The target was a C40 family peptidase from Pseudemcibacter aquimaris, possibly a single domain of it: MQNRDDIIMAARSWLGRPWRHQGRSSTGIDCAGLVVLVARSLGLADHDVSGYRRTPHAGRFVAAFREAMEEIRIADLKTGDVILFADGTSPCHVAFYAAGEDQPRIIHAHALRRKVVEEIYTADWQKKAIHAFRFYGVAD

The starting binder was this nanobody: EVQLVESGGGLVQAGGSLRLSCVASGINIEDEAIAWYRQPPGNERDWVATIQGGLINYADSVKGRFTVSRDNAKNTLYLQMNSLEPEDTATYYCWDLFTNIWGQGTLVTVSS

Backbone model:
């Protein structure tokens, strides 16, 4: 059974790496793709489930996460959880949450920045958070 | 076209060792994230190990017994399996996480 630190170590192993095009990807898929890749890399995703898609539509984006993960309250975030953000008019951005020593951080892929980054989970990001999710089968 | 071909499976006694190979074409294995999975008879596929960049993660059931390595010149991923147990009996697959391509598998049978 993987623990929460394993999730964040896996996410951090992608830092700085360009998002690799699998032929056809949209901006929203890059952020969700990181979550899919981390889950796959740790055996946390059912390989027979097709709920993880590279190009989720806005409404299907939330539904895909609800199918694959436990939805939790944003107040209950722990290291290794996933946050869904509103991006202006569309809820199409996700990041991993990591508890820091002083401040919490997020790890996510930006299509426009074309790489995986880690940054402080600022008040501005917190205001955009609309849903939170936790992988099944993760030890505390 | 991306292809992954596993080989090296066979019959081995409990306590024995075996090395599996996964030869890749159409991708550069150095740049990929590739996992080993296994499917025991009559069961679903179970995650074994993943290599991505410099990070290797193992399932608890194989830690300390199995080792992943790669040979970039041969574009090949290896799974070294030591201290094999009957419960390691399965068809072993490699899986490229980026392309979602699976190999055809290689059967490992561990006899008591």
């Amino acid at each position: 059974m993987q623990n929460r630190d394993d999730i964040i170590m896996a996410a951090r192993s992608w830092l700085g790496r360009p998002w690799r095009h699998q032929g056809r990807s949209s901006t929203g898929i890059d952020c969700a793709g990181l979550v899919v890749l981390v889950a796959r890399s740790l055996g946390l995703a059912d390989h027979d489930v097709s709920g993880y898609r590279r190009t989720p539509h806005a409404g299907r984006f939330v539904a895909a996460f609800r199918e694959a993960m436990e939805e939790i309250r944003i107040a209950d975030l722990k290291t290794g959880d996933v946050i869904l953000f509103a991006d202006g008019t569309s809820p199409c951005h996700v990041a991993f949450y990591a508890a820091g020593e002083d401040q919490p951080r997020i790890i996510h892929a930006h299509a426009l920045r074309r790489k995986v980054v880690e940054e402080i989970y600022t008040a501005d990001w917190q205001k955009k958070a609309i849903h939170a999710f936790r992988f099944y089968g993760v030890a505390d | 076209e991306v292809q992954l071909v596993e080989s090296g499976g066979g019959l081995v006694q409990a306590g024995g060792s075996l090395r599996l190979s996964c030869v890749a074409s159409g991708i550069n294995i150095e740049d990929e994230a590739i996992a080993w999975y296994r499917q025991p008879p009559g069961n679903e596929r179970d995650w074994v190990a993943t290599i991505q960049g410099g990070l290797i993660n193992y399932a608890d059931s194989v830690k300390g017994r199995f080792t992943v390595s790669r040979d970039n010149a041969k574009n090949t991923l290896y799974l070294q399996m030591n201290s094999l147990e009957p419960e390691d009996t399965a068809t072993y697959y490699c899986w490229d996480l980026f392309t979602n391509i699976w190999g055809q598998g290689t059967l490992v049978t561990v006899s008591s």

The site comprised the target's helical residues D6, M9, A10, S13, W14, L37, R40, S41 and L42, and its loop residues M1, Q2, R17 and G43. The nanobody met it with all three CDRs and part of its framework. Numbering runs sequentially along each chain and follows no antibody scheme. All structures and effects described here were computed, not measured by experiment. Each mutant was made from the current lead, initially the starting nanobody, and compared with it.

D31->T, in CDR1, was predicted to be harmless but no improvement, and was not kept. Both residues hydrogen-bonded to the target's R17 through their backbone, which needs no particular side chain. The binder's Q52 lost its hydrogen bond to the target's W14 at no apparent cost.

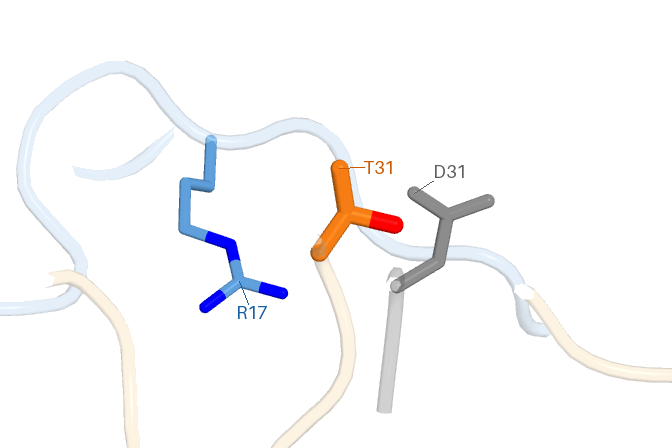
D31->T beside R17, with the old side chain gray, the new one orange and target residues blue. Here and below, any dashes link polar atoms that lie close in one sampled model; the description keeps to bonds found in a majority of the models.

With F98->Q in CDR3, the modelled interface improved, and this mutant became the current lead. Phenylalanine had touched the target's W14, R17, R20 and L37, whereas glutamine kept only W14. The binder's Q52 also traded hydrogen bonds to W14 and the A10 backbone for one to the S13 backbone. The contacts do not explain the gain, though a flexible amide may suit this partly polar patch better than a ring.

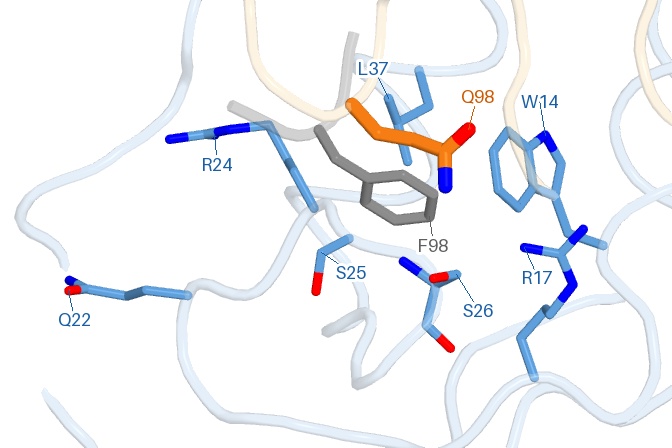
F98->Q with the target's W14, R17 and L37.

The CDR2 mutant N57->L was predicted to bind better and took over as the current lead. Asparagine had rested against the target's L42; leucine did so too and also reached D6. A nonpolar neighbour for L42 probably outweighed the losses elsewhere, which included the hydrogen bond from the binder's D60 to the backbone of the target's M1.

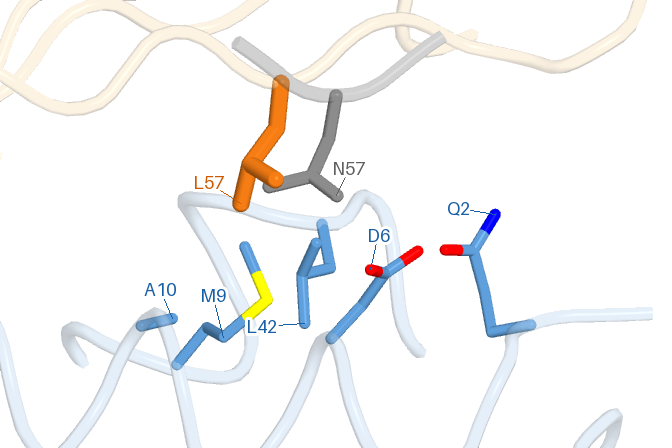
N57->L near the target's D6, M9, A10 and L42.

For L97->R in CDR3, the predicted effect was strongly negative. Leucine had lain against the target's R40 and S41, with its backbone hydrogen-bonded to R40. The mutant could not be placed reliably on the target, so repulsion between the two arginines was only a plausible contributor.

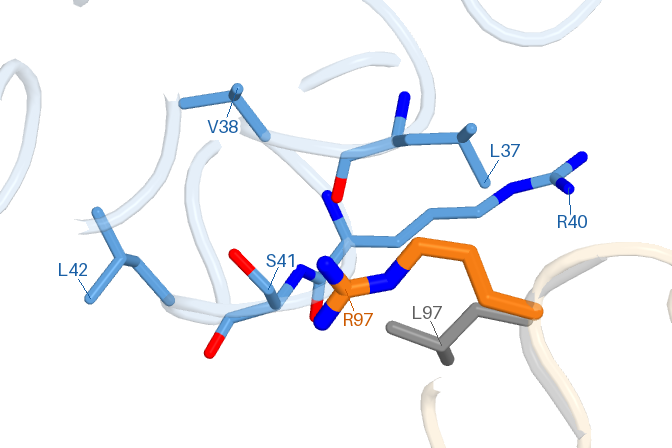
L97->R overlaid on the earlier pose, with the target's L37, R40 and S41.

G53->F, in CDR2, made the modelled interaction stronger. Glycine had made no consistent contact, while the new ring lay against the target's S13, W14 and R17, presumably covering unused aromatic and aliphatic surface. The binder's framework Y37 gained packing and a hydrogen bond at the target's G43, while Q52 gave up its packing on S13 and W14, and D31 let go of R17. The current lead now carried F98->Q + N57->L + G53->F.

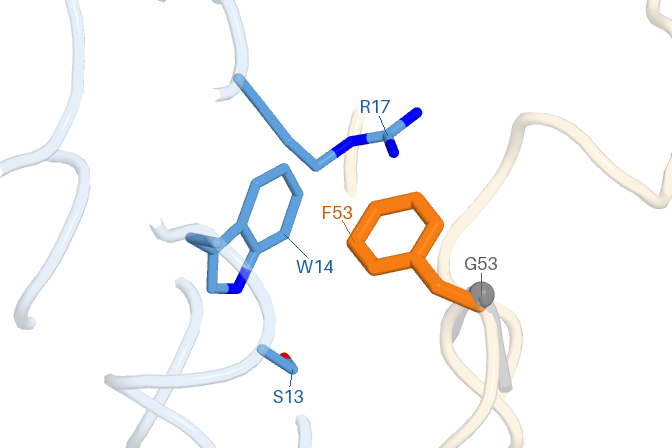
G53->F with the target's S13, W14 and R17.

The modelled interface deteriorated sharply with L97->S. Serine kept the backbone hydrogen bond and the packing at the target's R40 but no longer touched S41. The binder's A33 and Y37 also lost contact with W14 and G43, respectively. The backbone bond evidently was not enough, suggesting that leucine's nonpolar bulk mattered.

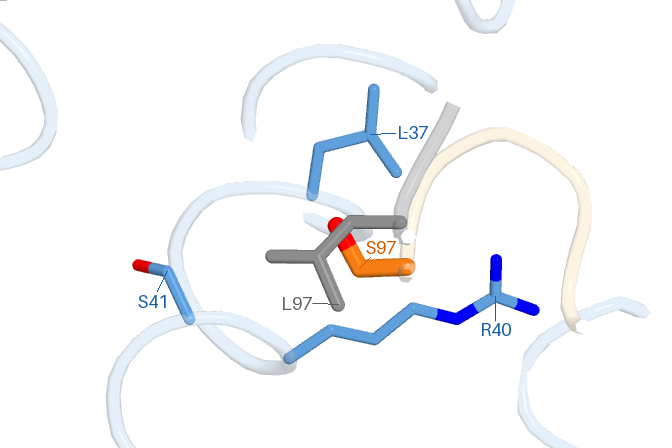
L97->S beside the target's L37, R40 and S41.

Q52->I in CDR2 left predicted binding about the same and was not carried forward. Glutamine had hydrogen-bonded to the target's S13 and the backbone of A10; isoleucine instead nestled against A10, S13, W14 and S41. Nonpolar packing apparently compensated for the polar bonds, even with the binder's Y37 leaving G43.

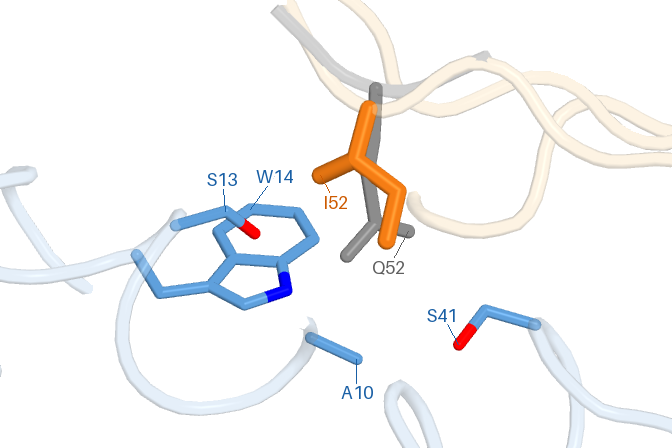
Q52->I among the target's A10, S13, W14 and S41.

D31->Y had a neutral predicted effect, and the current lead stood. The binder's aspartate no longer made any lasting contact with the target, and the much larger tyrosine found none either.

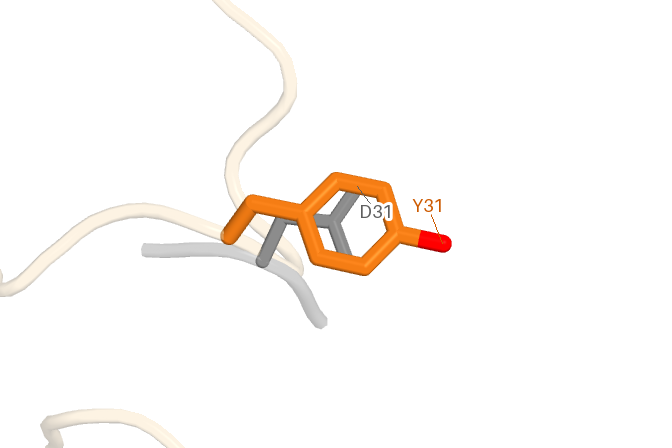
D31->Y, with no target residue near enough to be drawn.

L57->K was predicted to be harmful. Like leucine, lysine touched the target's D6 and L42, and it added a salt bridge to D6. The binder's D60 regained its bond to M1, while Y37 lost G43. An exposed salt bridge often earns little, and it may not have repaid the cost of putting a charge beside L42.

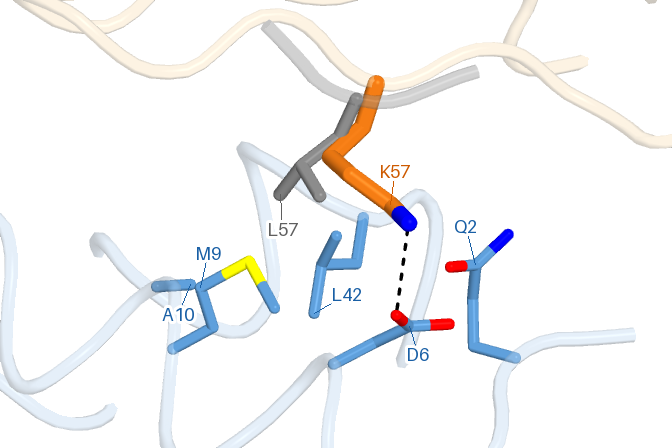
L57->K near the target's D6 and L42.

The L55->F mutant, in CDR2, was predicted to bind worse. Leucine had leaned on the target's M9, and phenylalanine touched both M9 and S13. The added contact does not account for the decline; perhaps the rigid ring fitted awkwardly against the helix.

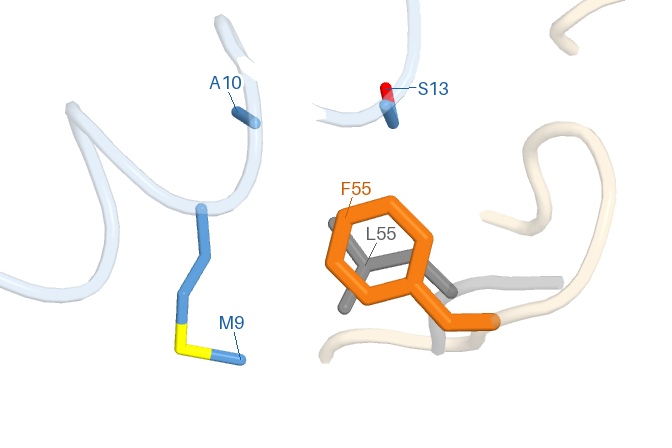
L55->F with the target's M9, A10 and S13.

T50->I, also in CDR2, made the modelled interaction much weaker. Threonine had both packed against the target's S41 and hydrogen-bonded to its backbone. Isoleucine kept the packing but had no hydroxyl to offer, and the binder's L57 and Y37 came away from L42 and G43, respectively. The threonine's bond probably anchored this part of the interface, although isoleucine's extra bulk could also have interfered.

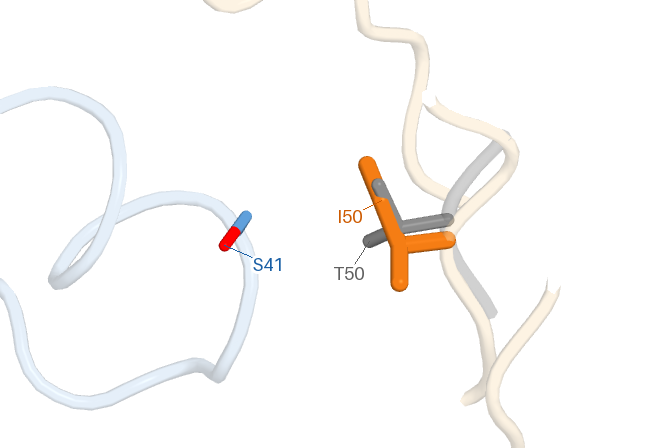
T50->I beside the target's S41.

L97->W was predicted to be very harmful. In place of leucine's fit against the target's R40 and S41, the model offered no trustworthy binding arrangement. With arginine and serine also faring badly, the position seemed to need a side chain that was both nonpolar and moderate in size.

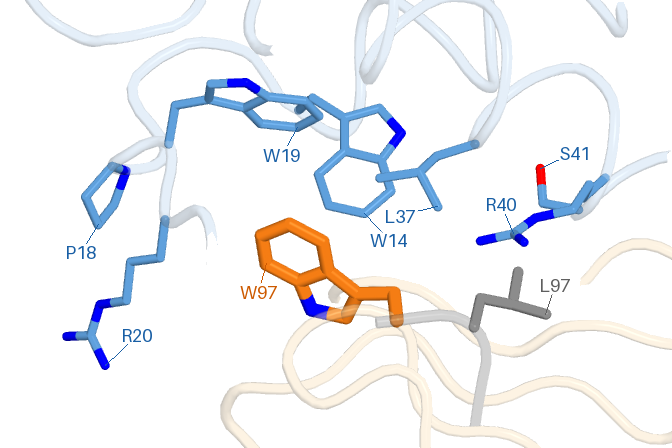
L97->W with the target's W14, L37, R40 and S41.

The modelled interface was essentially unchanged by D31->E, which was not retained. Where aspartate had no regular partner, glutamate made a backbone hydrogen bond to the target's S26. Together with the threonine and tyrosine results, this suggested that position 31 contributed little.

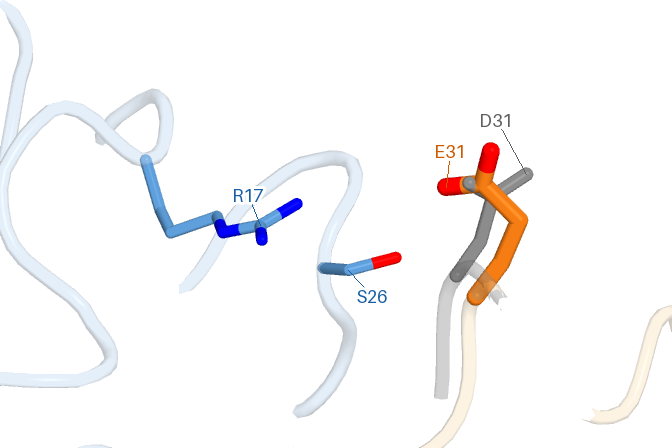
D31->E near the target's R17 and S26.

The reversion Q98->F had a negative predicted effect. Glutamine had touched only the target's W14, and phenylalanine added S25, S26 and L37, but the binder's A33 lost W14 and its Y37 lost G43. The ring may have disturbed how the nanobody sat. Glutamine was thus favored in both backgrounds despite touching less of the target.

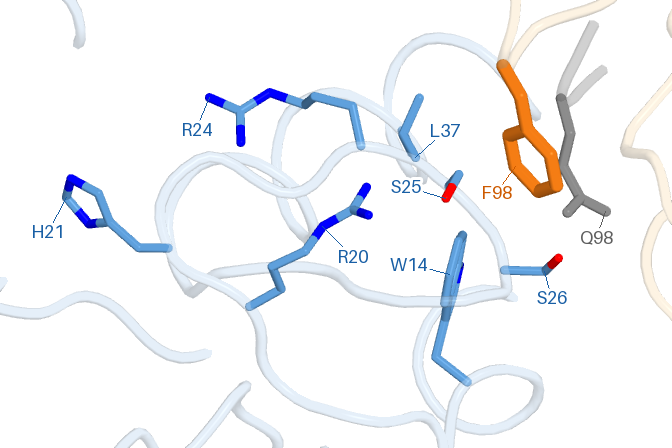
Q98->F with the target's W14, S25, S26 and L37.

L55->T made no appreciable difference to predicted binding, so leucine stayed. Threonine preserved the contact with the target's M9, and the binder's L57 extended onto M9 and A10. The position appeared to tolerate a smaller side chain more readily than an aromatic one.

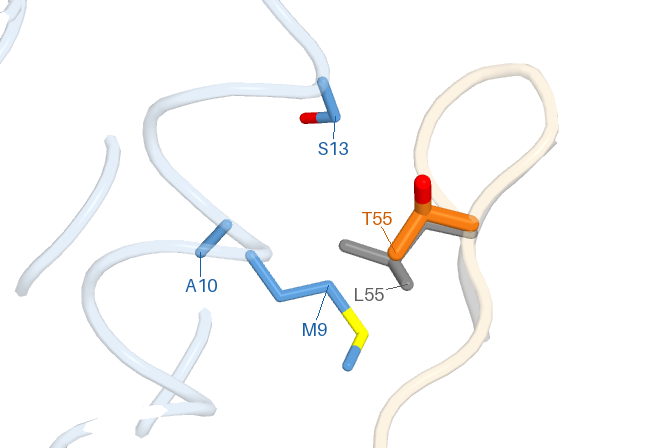
L55->T beside the target's M9, A10 and S13.

L57->F was predicted to bind about as well as the current lead and did not replace it. The ring kept leucine's contacts with the target's D6 and L42 and added M9 and A10, while the binder's Y37 lost G43. Since leucine had outperformed both asparagine and lysine, nonpolar character seemed to matter more here than exact size.

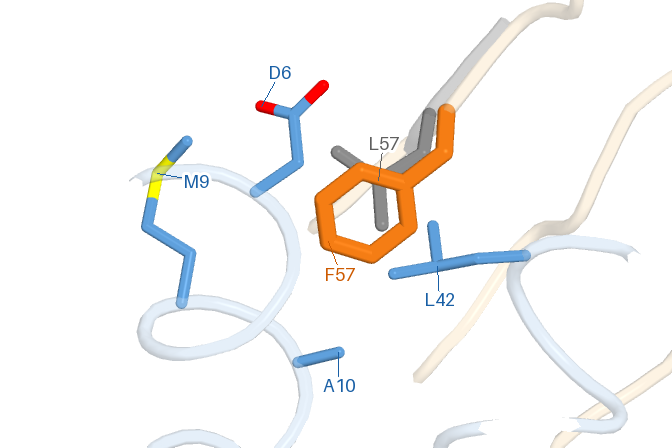
L57->F among the target's D6, M9, A10 and L42.

N100->K, in CDR3, was predicted to be harmless but unhelpful, and was not adopted. Asparagine had only grazed the target's R40; lysine packed against it, bringing like charges together. The binder's Y37 lost its hydrogen bonds to the R40 and G43 backbones, and A33 lost W14. The added packing may have offset these costs, but the contacts leave that unsettled.

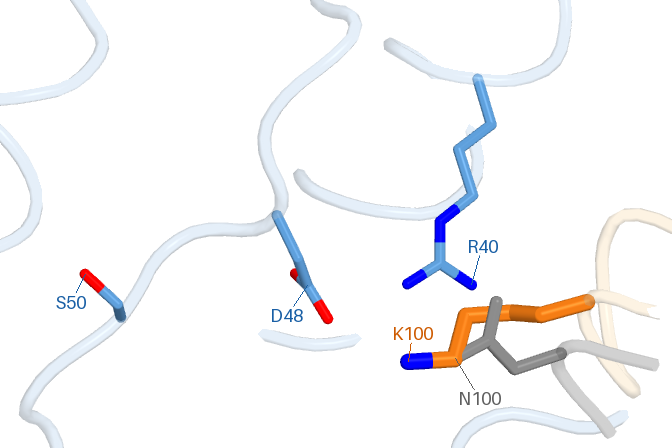
N100->K near the target's R40, D48 and S50.

The best design overall was F98->Q + N57->L + G53->F, which had a confidently modelled interface and was predicted to bind far better than the starting nanobody: EVQLVESGGGLVQAGGSLRLSCVASGINIEDEAIAWYRQPPGNERDWVATIQFGLILYADSVKGRFTVSRDNAKNTLYLQMNSLEPEDTATYYCWDLQTNIWGQGTLVTVSS

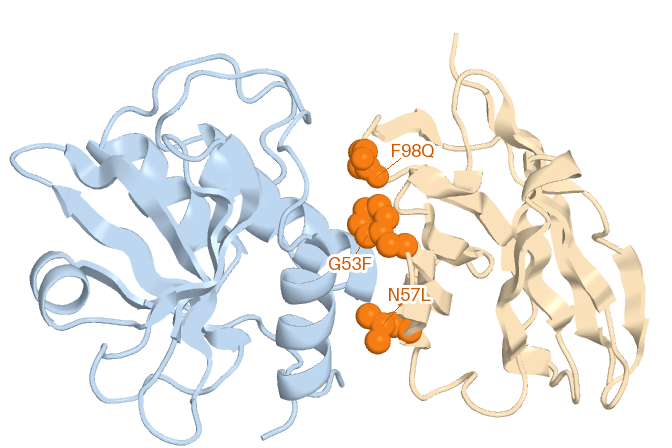
The final complex, with the target pale blue, the binder pale orange and the substituted side chains as orange spheres.

The predictions favored a binder firmly seated on the target's R40 to G43 stretch. Binder position 97 needed a medium-sized nonpolar side chain, leucine, against R40 and S41, and position 50 did far better with threonine's hydroxyl bonded to the S41 backbone than with isoleucine. The binder's Y37, W47 and W95 also engaged this stretch, but were never substituted. Around them, the models preferred an aromatic ring at 53 over the target's S13, W14 and R17, leucine or phenylalanine at 57 against L42, and glutamine at 98 beside W14. Position 52 accepted glutamine or isoleucine, 55 accepted leucine or threonine, and 31 and 100 were indifferent to the substitutions tried. The predictions argued most strongly against arginine, serine or tryptophan at 97 and isoleucine at 50, and also against lysine at 57 and phenylalanine at 55 or 98, even though those last three added contacts with the target.